Mutating a minibinder against a Variovorax CHRD domain protein

The target is a CHRD domain protein from Variovorax.

Target sequence: MMKILPLVVALALAACAQTDTSTSSMDTADVPAILTGAMEVPPVQTTSTGRALILVADDGTVSGIVEAPGMDGATALIEDDADAAVPVVVMLMPVADGRWEVPANTRLTPAQMSHHKAGKLHANVRSKAHPKGEVRAQLKSKPAAGATSAATK

Starting binder sequence: MDLIELLKDPKNKQLLYQVANEYIQFKQENGGEREKRLIKFIKKVYKKYLGKDISDEEAYKTAKELLKFFKENGLEEIKEIFEN

The two are predicted to dock like this:
């Protein structure tokens, strides 16, 4: 008797446990930043666009992707607005045509993290036609630490 | 060089970009401290990916050859850092 009732309860709990507890998507980092030529400095005329889903964790760990198809000889970078002479902070790894990922174990220095918190880092896709950049977007600062309200307490 | 040949293999693209990004991070350091950290990093890479313990001298030689490899093989953003 007693043995069968626990199994029924366990199955019900398993079904409830398969409901989505979190999509891990409460951060604004889940909203892609849109890369355009209009965001370049100076602005670039192009029909190309891209998107970046880049996360910078509180410890400076960087992860994510950039997608920007249709450009020849393209390279994706994270760059620092505050260092115009040598802006490159992270070189992203190409994983397919028009797609790049942040390599594993990528971490900002404390200075770069400070610039990120100030909104001074951007994703940039450079191409053969536009060696300084064809499409660009600022990285979103992560407001979730203060804004998430811990709605799930 | 065992490491350079490893990095030329497309299957090791992740490691290539990790090494390149380590060089990017060294732009903030002076030469003496940069060399020490780079030697330590190269020795760690040899141990982990090639199963070899190498000397500081071998690691230093490899670090210099890696810089040349980056300059010659189209990681142009690395060139920006070390030619400024």
């Amino acid at each position: 008797m007693m043995k069968i009732l626990p199994l029924v309860v366990a199955l019900a709990l398993a079904a409830c446990a398969q409901t989505d507890t979190s999509t891990s998507s409460m951060d604004t980092a889940d909203v892609p930043a849109i890369l355009t030529g209009a965001m370049e400095v100076p602005p670039v005329q192009t029909t190309s666009t891209g998107r970046a889903l880049i996360l910078v964790a509180d410890d400076g760990t960087v992860s994510g992707i950039v997608e920007a198809p249709g450009m020849d000889g393209a390279t994706a970078l994270i760059e620092d607005d505050a260092d115009a002479a040598v802006p490159v902070v992270v070189m992203l790894m190409p994983v397919a045509d028009g797609r790049w990922e942040v390599p594993a174990n990528t971490r900002l220095t404390p200075a770069q993290m400070s610039h990120h918190k100030a909104g001074k880092l951007h994703a940039n896709v450079r191409s053969k036609a536009h060696p300084k950049g064809e499409v660009r977007a600022q990285l979103k600062s992560k407001p979730a630490a203060g804004a998430t309200s811990a709605a799930t307490k | 060089m065992d490491l350079i040949e490893l990095l030329k293999d497309p299957k090791n693209k992740q490691l290539l970009y990790q090494v390149a990004n380590e060089y990017i991070q060294f732009k903030q350091e002076n030469g003496g401290e940069r060399e020490k950290r780079l030697i330590k990093f190269i020795k760690k890479v040899y141990k982990k990916y090639l199963g070899k313990d190498i000397s500081d001298e071998e690691a230093y030689k490899t670090a210099k050859e890696l810089l040349k490899f980056f300059k010659e093989n189209g990681l142009e953003e690395i060139k920006e850092i070390f030619e400024n």

Every structure here is a model, and every statement about binding is a prediction drawn from the modelled interface rather than a measurement.

The first mutant, I81V, is a predicted gain over the starting design. In the binder's fifth helix, Ile81 only grazes the target's Val86, whereas the shorter Val81 rests against the target's Val88. Elsewhere, binder Gln25 picks up a contact with target Thr109, and binder Gln14 loses one with target Pro103. Valine keeps isoleucine's branched, nonpolar character with one carbon fewer, which may let it sit more comfortably beside this valine-rich loop. The mutant becomes the working design.

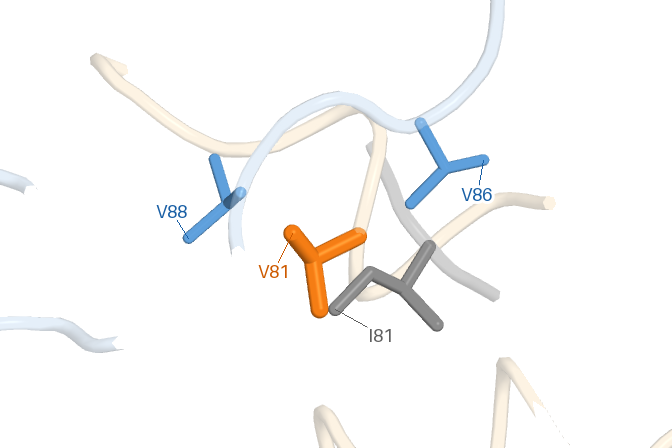
I81V beside target Val86 and Val88, with the old side chain in gray, the new one in orange and the target's residues in blue. These views use one predicted model apiece and draw its polar contacts as dashes; only those that persist from model to model count as bonds in the text.

With E77F, computed binding goes down. Glu77, also in the fifth helix, lies against target Thr75 and has a backbone-mediated hydrogen bond with target Arg126. Phe77 makes no lasting contact, and the nearby salt bridge from binder Glu80 to Arg126 disappears too. The bulky ring apparently finds no place on this surface and may unsettle its neighbours. Glu77 stays.

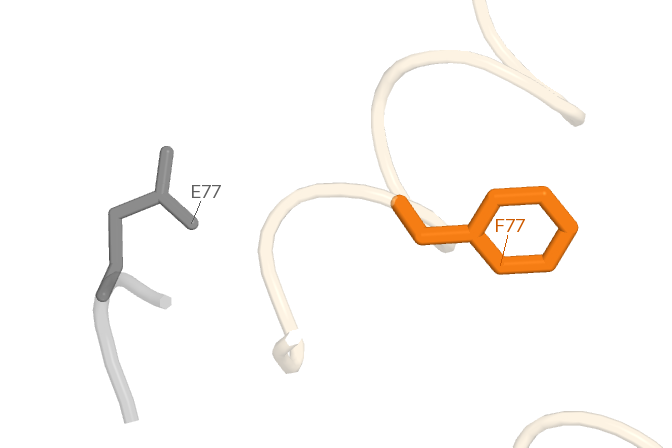
E77F, with the old binder overlaid on the new pose and no target residue near enough to draw.

N21I is a much poorer predicted binder. Asn21, in the binder's second helix, nestles against target Val90 and Met91 and hydrogen-bonds to the backbone of Met91. With isoleucine there, the binder can no longer be placed reliably on the target. The backbone along an exposed strand edge offers polar groups that an asparagine amide can satisfy and a hydrocarbon cannot, so the missing bond is a likely cause. The mutation is dropped.

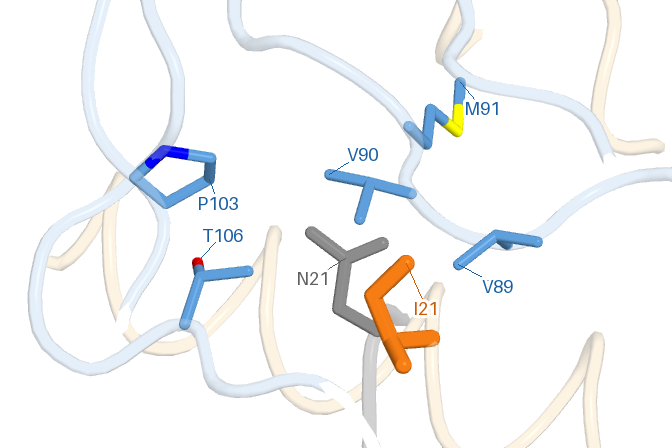
N21I, overlaid on the earlier design's pose, with target Val89, Val90, Met91, Pro103 and Thr106.

Y49L is predicted to be harmless, though no real improvement. Tyr49, in the third helix, merely brushes target Asn105, and Leu49 has no persistent partner. Binder Glu77 gains a contact with target Arg126, while binder Gln25 loses a hydrogen bond to the backbone of target Arg107. Position 49 seems too peripheral for the aromatic ring to matter much, and the working design keeps its tyrosine.

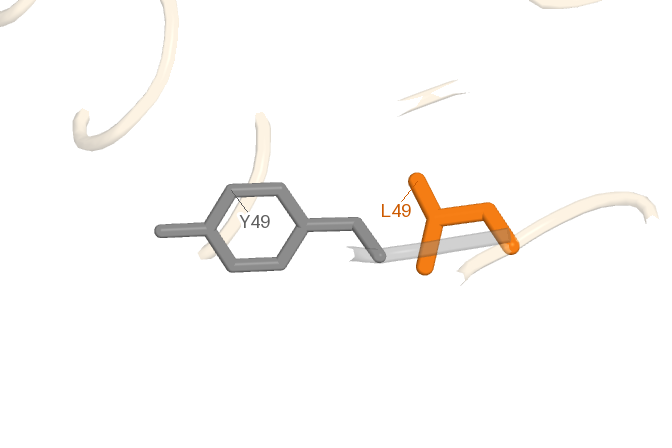
Y49L, with the old binder overlaid on the new pose and no target residue within drawing range.

N21M brings a large predicted loss. In place of Asn21's fit against target Val90 and Met91, the model gives no dependable arrangement of the two proteins. Methionine is unbranched and flexible, so isoleucine's awkward branching is unlikely to be the whole problem. What the two replacements share is the lack of an amide to pair with the Met91 backbone. Asn21 is retained.

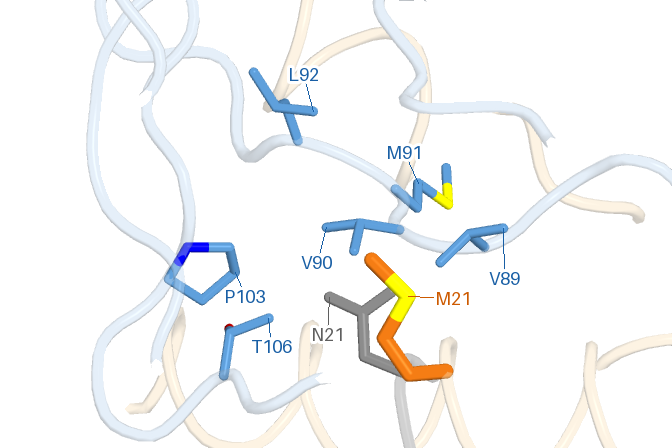
N21M, overlaid on the earlier design's pose, among target Val89, Val90, Met91, Leu92, Pro103 and Thr106.

Under N21L, the modelled interaction gets far weaker, and again the binder's position is uncertain. This is an instructive comparison, because leucine is close to asparagine in shape but has methyl groups where the amide would be. Nonpolar neighbours such as target Val90 and Met91 might seem to invite leucine, yet the result suggests that the backbone hydrogen bond matters more than extra greasy surface. The working design is unchanged.

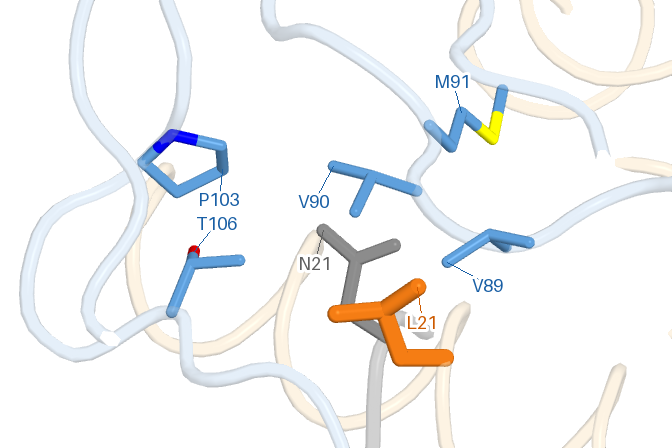
N21L, overlaid on the earlier design's pose, next to target Val89, Val90, Met91, Pro103 and Thr106.

E77K is predicted to be harmful. Lys77 keeps neither Glu77's contact with target Thr75 nor its hydrogen bond with target Arg126. The binder's Glu80 salt bridge to Arg126 goes as well, as does the contact between binder Ile78 and target Met91. A positive charge near an arginine could contribute, but neutral phenylalanine also breaks that salt bridge, so a poor fit of large side chains may be the common cause. The mutation is not kept.

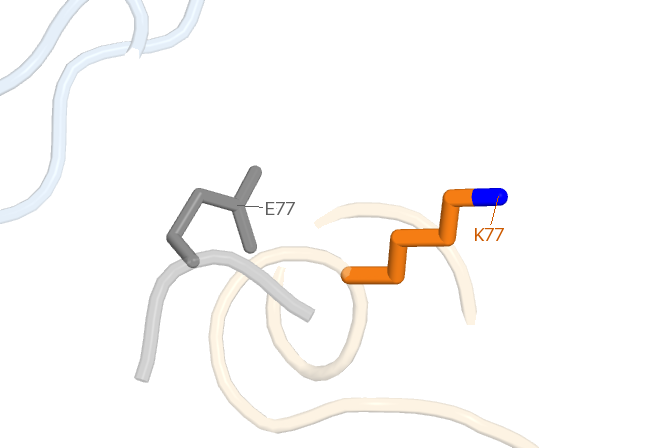
E77K, with the old binder overlaid on the new pose and no target residue close enough to show.

Q28S leaves computed binding about level. Gln28, in the second helix, hydrogen-bonds to target Gln112 and to the backbone of target Val88, and the short Ser28 holds on to neither. Binder Gln25 also lets go of target Thr109. In exchange, binder Lys27 forms a salt bridge with target Asp83 and a hydrogen bond to the Val86 backbone, and binder Gln14 regains target Pro103. These gains may offset the losses, which suggests that Gln28's bonds are replaceable. The working design stays as it is.

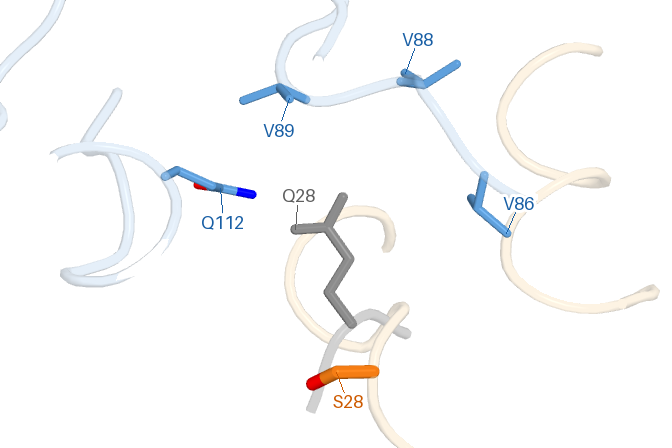
Q28S near target Val86, Val88, Val89 and Gln112.

E77P is a better predicted binder. The mutation gives up Glu77's contact with target Thr75 and its hydrogen bond with target Arg126, but the proline ring settles against the target's Leu77 and Met91. Binder Ile78 loses its own contact with Met91. Proline is compact and nonpolar, so it plausibly fits a patch that phenylalanine and lysine do not. Position 77 is also near the start of its helix, where proline's restricted backbone is generally well tolerated. The working design now carries I81V and E77P.

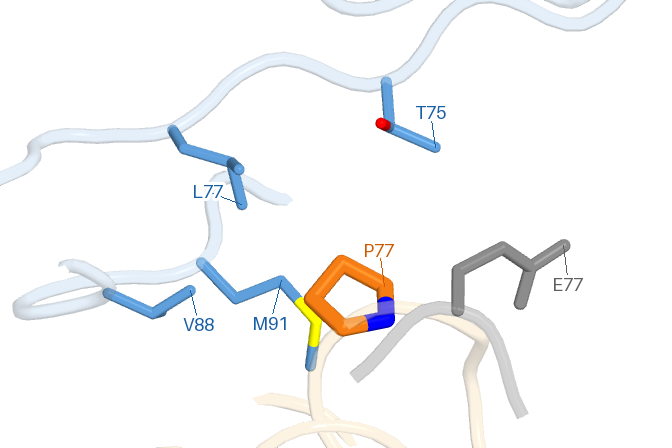
E77P, with the old binder overlaid on the new pose, beside target Thr75, Leu77, Val88 and Met91.

For N21G, computed binding falls steeply. Gly21 retains none of Asn21's contacts with target Val90 and Met91, and the binder moves to a different position on the target. Since glycine has no side chain to clash, excess bulk cannot explain every loss at this site. The absent amide hydrogen bond fits them all, although glycine may also loosen the helix. Asn21 remains.

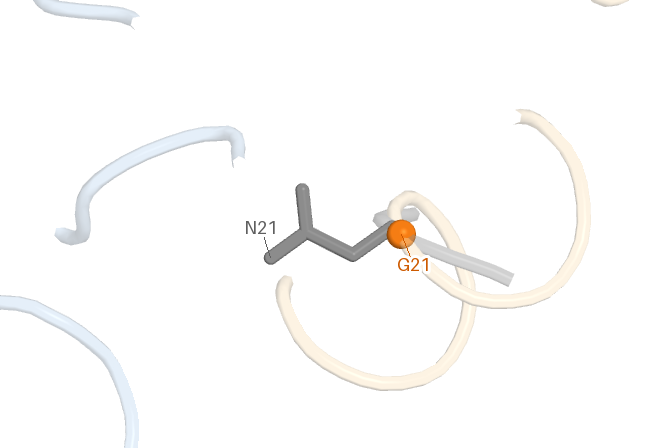
N21G, with the old binder overlaid on the new pose and no target residue near enough to include.

N21M, now made in the design containing Pro77, is again predicted to be very harmful. Asn21's contacts with target Val90 and Met91 give way to a complex that cannot be modelled with any assurance. The gain from the fifth helix evidently does not make up for losing the bond to the Met91 backbone, and the mutant is set aside.

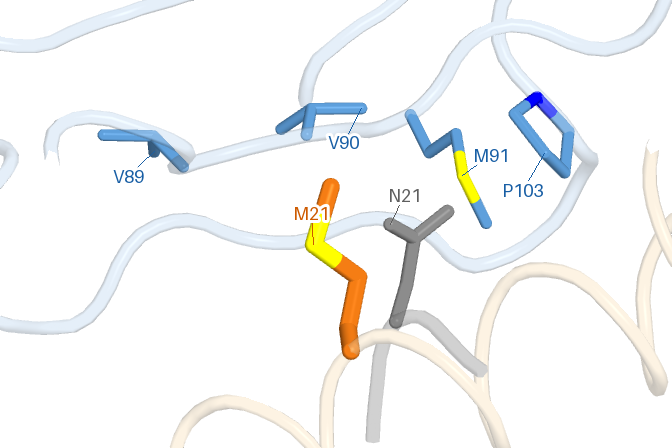
N21M, overlaid on the earlier design's pose, with target Val89, Val90, Met91 and Pro103.

The next mutant combines Q28A, K40E and E65K, and the modelled interaction gets stronger. Gln28's hydrogen bond to target Gln112 is replaced by Ala28's faint contact with Thr109 and Gln112. Positions 40 and 65, in the third and fourth helices, reverse their charges without engaging the target before or after.

The contacts along the second helix also change. Binder Ile24 reaches target Met91, Gln25 hydrogen-bonds to the target's Val89 backbone, and Glu29 meets target Thr109. Meanwhile, binder Gln14 and Gln18 lose their bonds to the backbone of target Ala104, and Gln25 loses its bond to that of Arg107. A small, helix-favouring alanine might let the helix seat differently, or the charge changes might steady the binder's fold. None of the mutations is tested alone, so the credit cannot be assigned, and all three enter the working design.

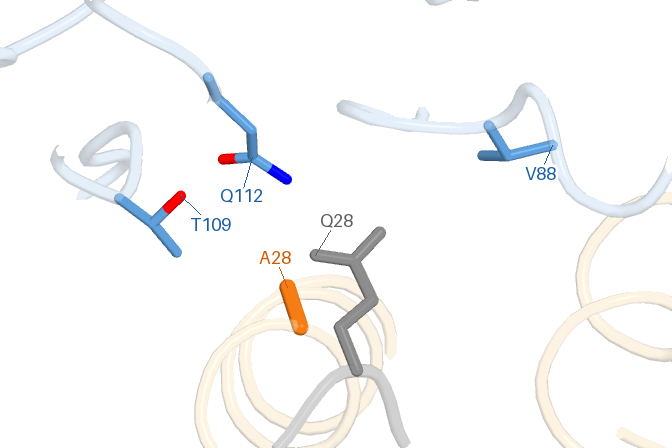
Q28A beside target Val88, Thr109 and Gln112.

Q14E gives a predicted loss. Gln14, in the second helix, leans on target Met93. Glu14 keeps that contact and adds a hydrogen bond to the backbone of target Ala104, as does binder Gln18, while binder Ile78 loses target Met91. The added bonds therefore do not translate into better computed binding. One possible reason is the cost of stripping water from a charged carboxylate beside a largely nonpolar surface. Gln14 is kept.

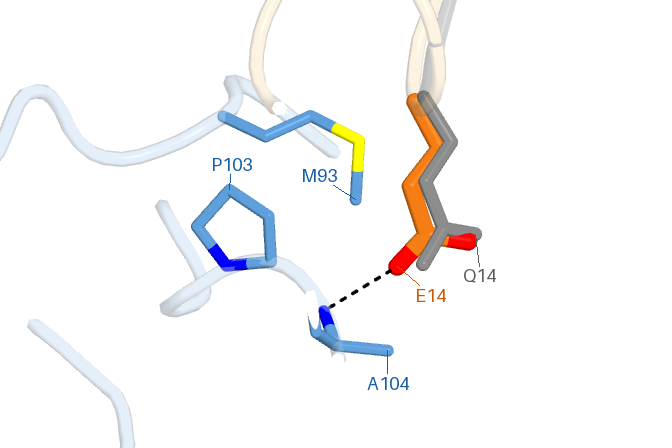
Q14E next to target Met93, Pro103 and Ala104.

R37W makes a far poorer predicted binder. Neither Arg37 nor Trp37, in the third helix, is in sustained contact with the target, so the contacts do not explain the result. Exchanging a charged side chain for a large aromatic one might disturb the binder's own structure. The arginine stays.

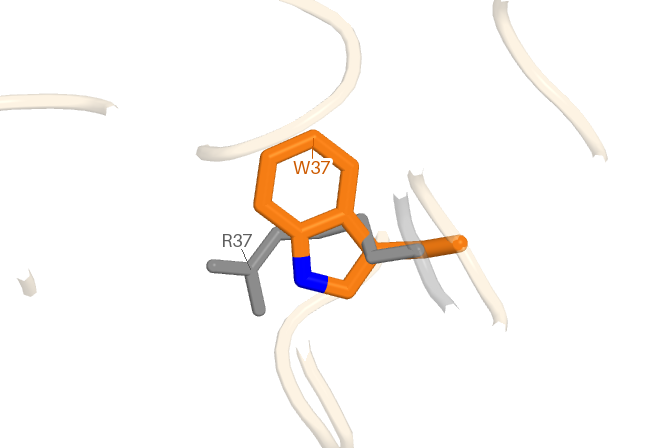
R37W, with no target residue close enough to draw.

With N30P, the modelled interaction weakens sharply. Position 30 lies in the loop just after the second helix, and neither residue engages the target directly. However, binder Glu29 loses target Thr109, and binder Ile78 loses target Met91. Asparagine can adopt backbone angles that proline cannot, and proline lacks the backbone NH that often helps close a helix, so the mutation may distort this turn. It is not carried forward.

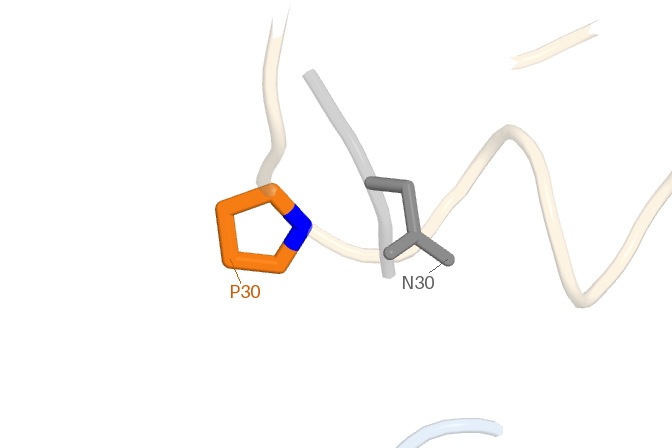
N30P, with no target residue within drawing range.

E29D is a large predicted loss. Glu29, at the end of the second helix, lies against target Thr109, whereas Asp29 has no stable partner. Binder Ile24 loses target Met91, and binder Pro77 trades target Arg126 for Val88. Binder Gln18 and Gln25 recover their bonds to the backbones of target Ala104 and Arg107, apparently without compensating. The charge is unchanged, so aspartate's shorter reach or its weaker preference for helices is the likelier cause. Glu29 remains.

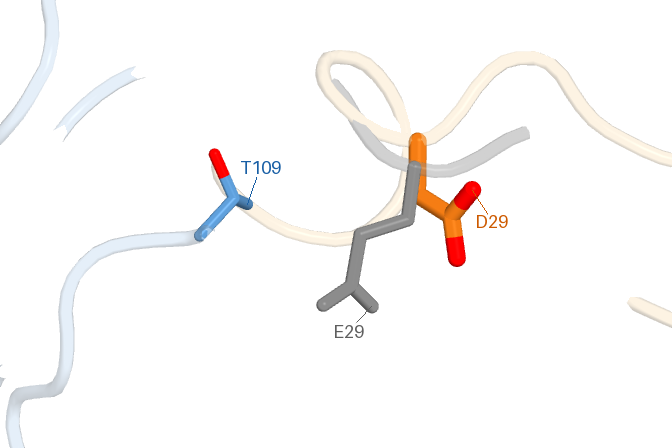
E29D beside target Thr109.

The best design overall carries I81V, E77P, Q28A, K40E and E65K. It is a much better predicted binder than the starting design, and its interface is modelled with confidence.

Final binder sequence: MDLIELLKDPKNKQLLYQVANEYIQFKAENGGEREKRLIEFIKKVYKKYLGKDISDEEAYKTAKKLLKFFKENGLEPIKEVFEN

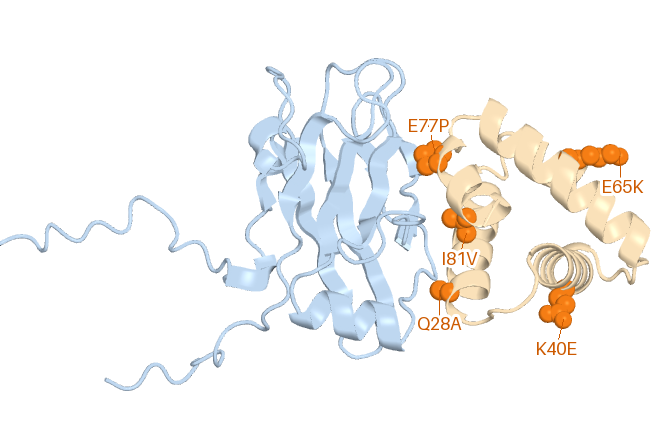
The whole final complex, with the target in pale blue, the binder in pale orange and the side chains that differ from the start as orange spheres.

The predictions favour a binder that covers the target's nonpolar stretch from Val88 to Pro94 while satisfying its exposed backbone. The second helix carries much of this interface. Asn21 has the clearest requirement, a small amide that bonds to the backbone of target Met91. Around it, binder Tyr17 spreads over target Met91 to Pro94 and Pro103, Ile24 covers Val88, Val89 and Met91, Lys13 meets Met93 and Pro94, and Gln25 bonds to Gln112 and the backbones of Val89 and Thr109, though these four binder positions are never varied. Neutral glutamine is preferred to glutamate at binder position 14, and glutamate to the shorter aspartate at 29, while position 28 tolerates a small side chain.

In the fifth helix, the models favour compact nonpolar residues, with Pro77 against target Leu77 and Met91 and Val81 by the target's Val86 loop. Binder Leu75 and Ile78 add to the cover of Met91, and Glu80 pairs with target Arg126. The predictions argue against nonpolar residues or glycine at binder position 21, phenylalanine or lysine at 77, and, even without direct target contact, proline at 30 or tryptophan at 37.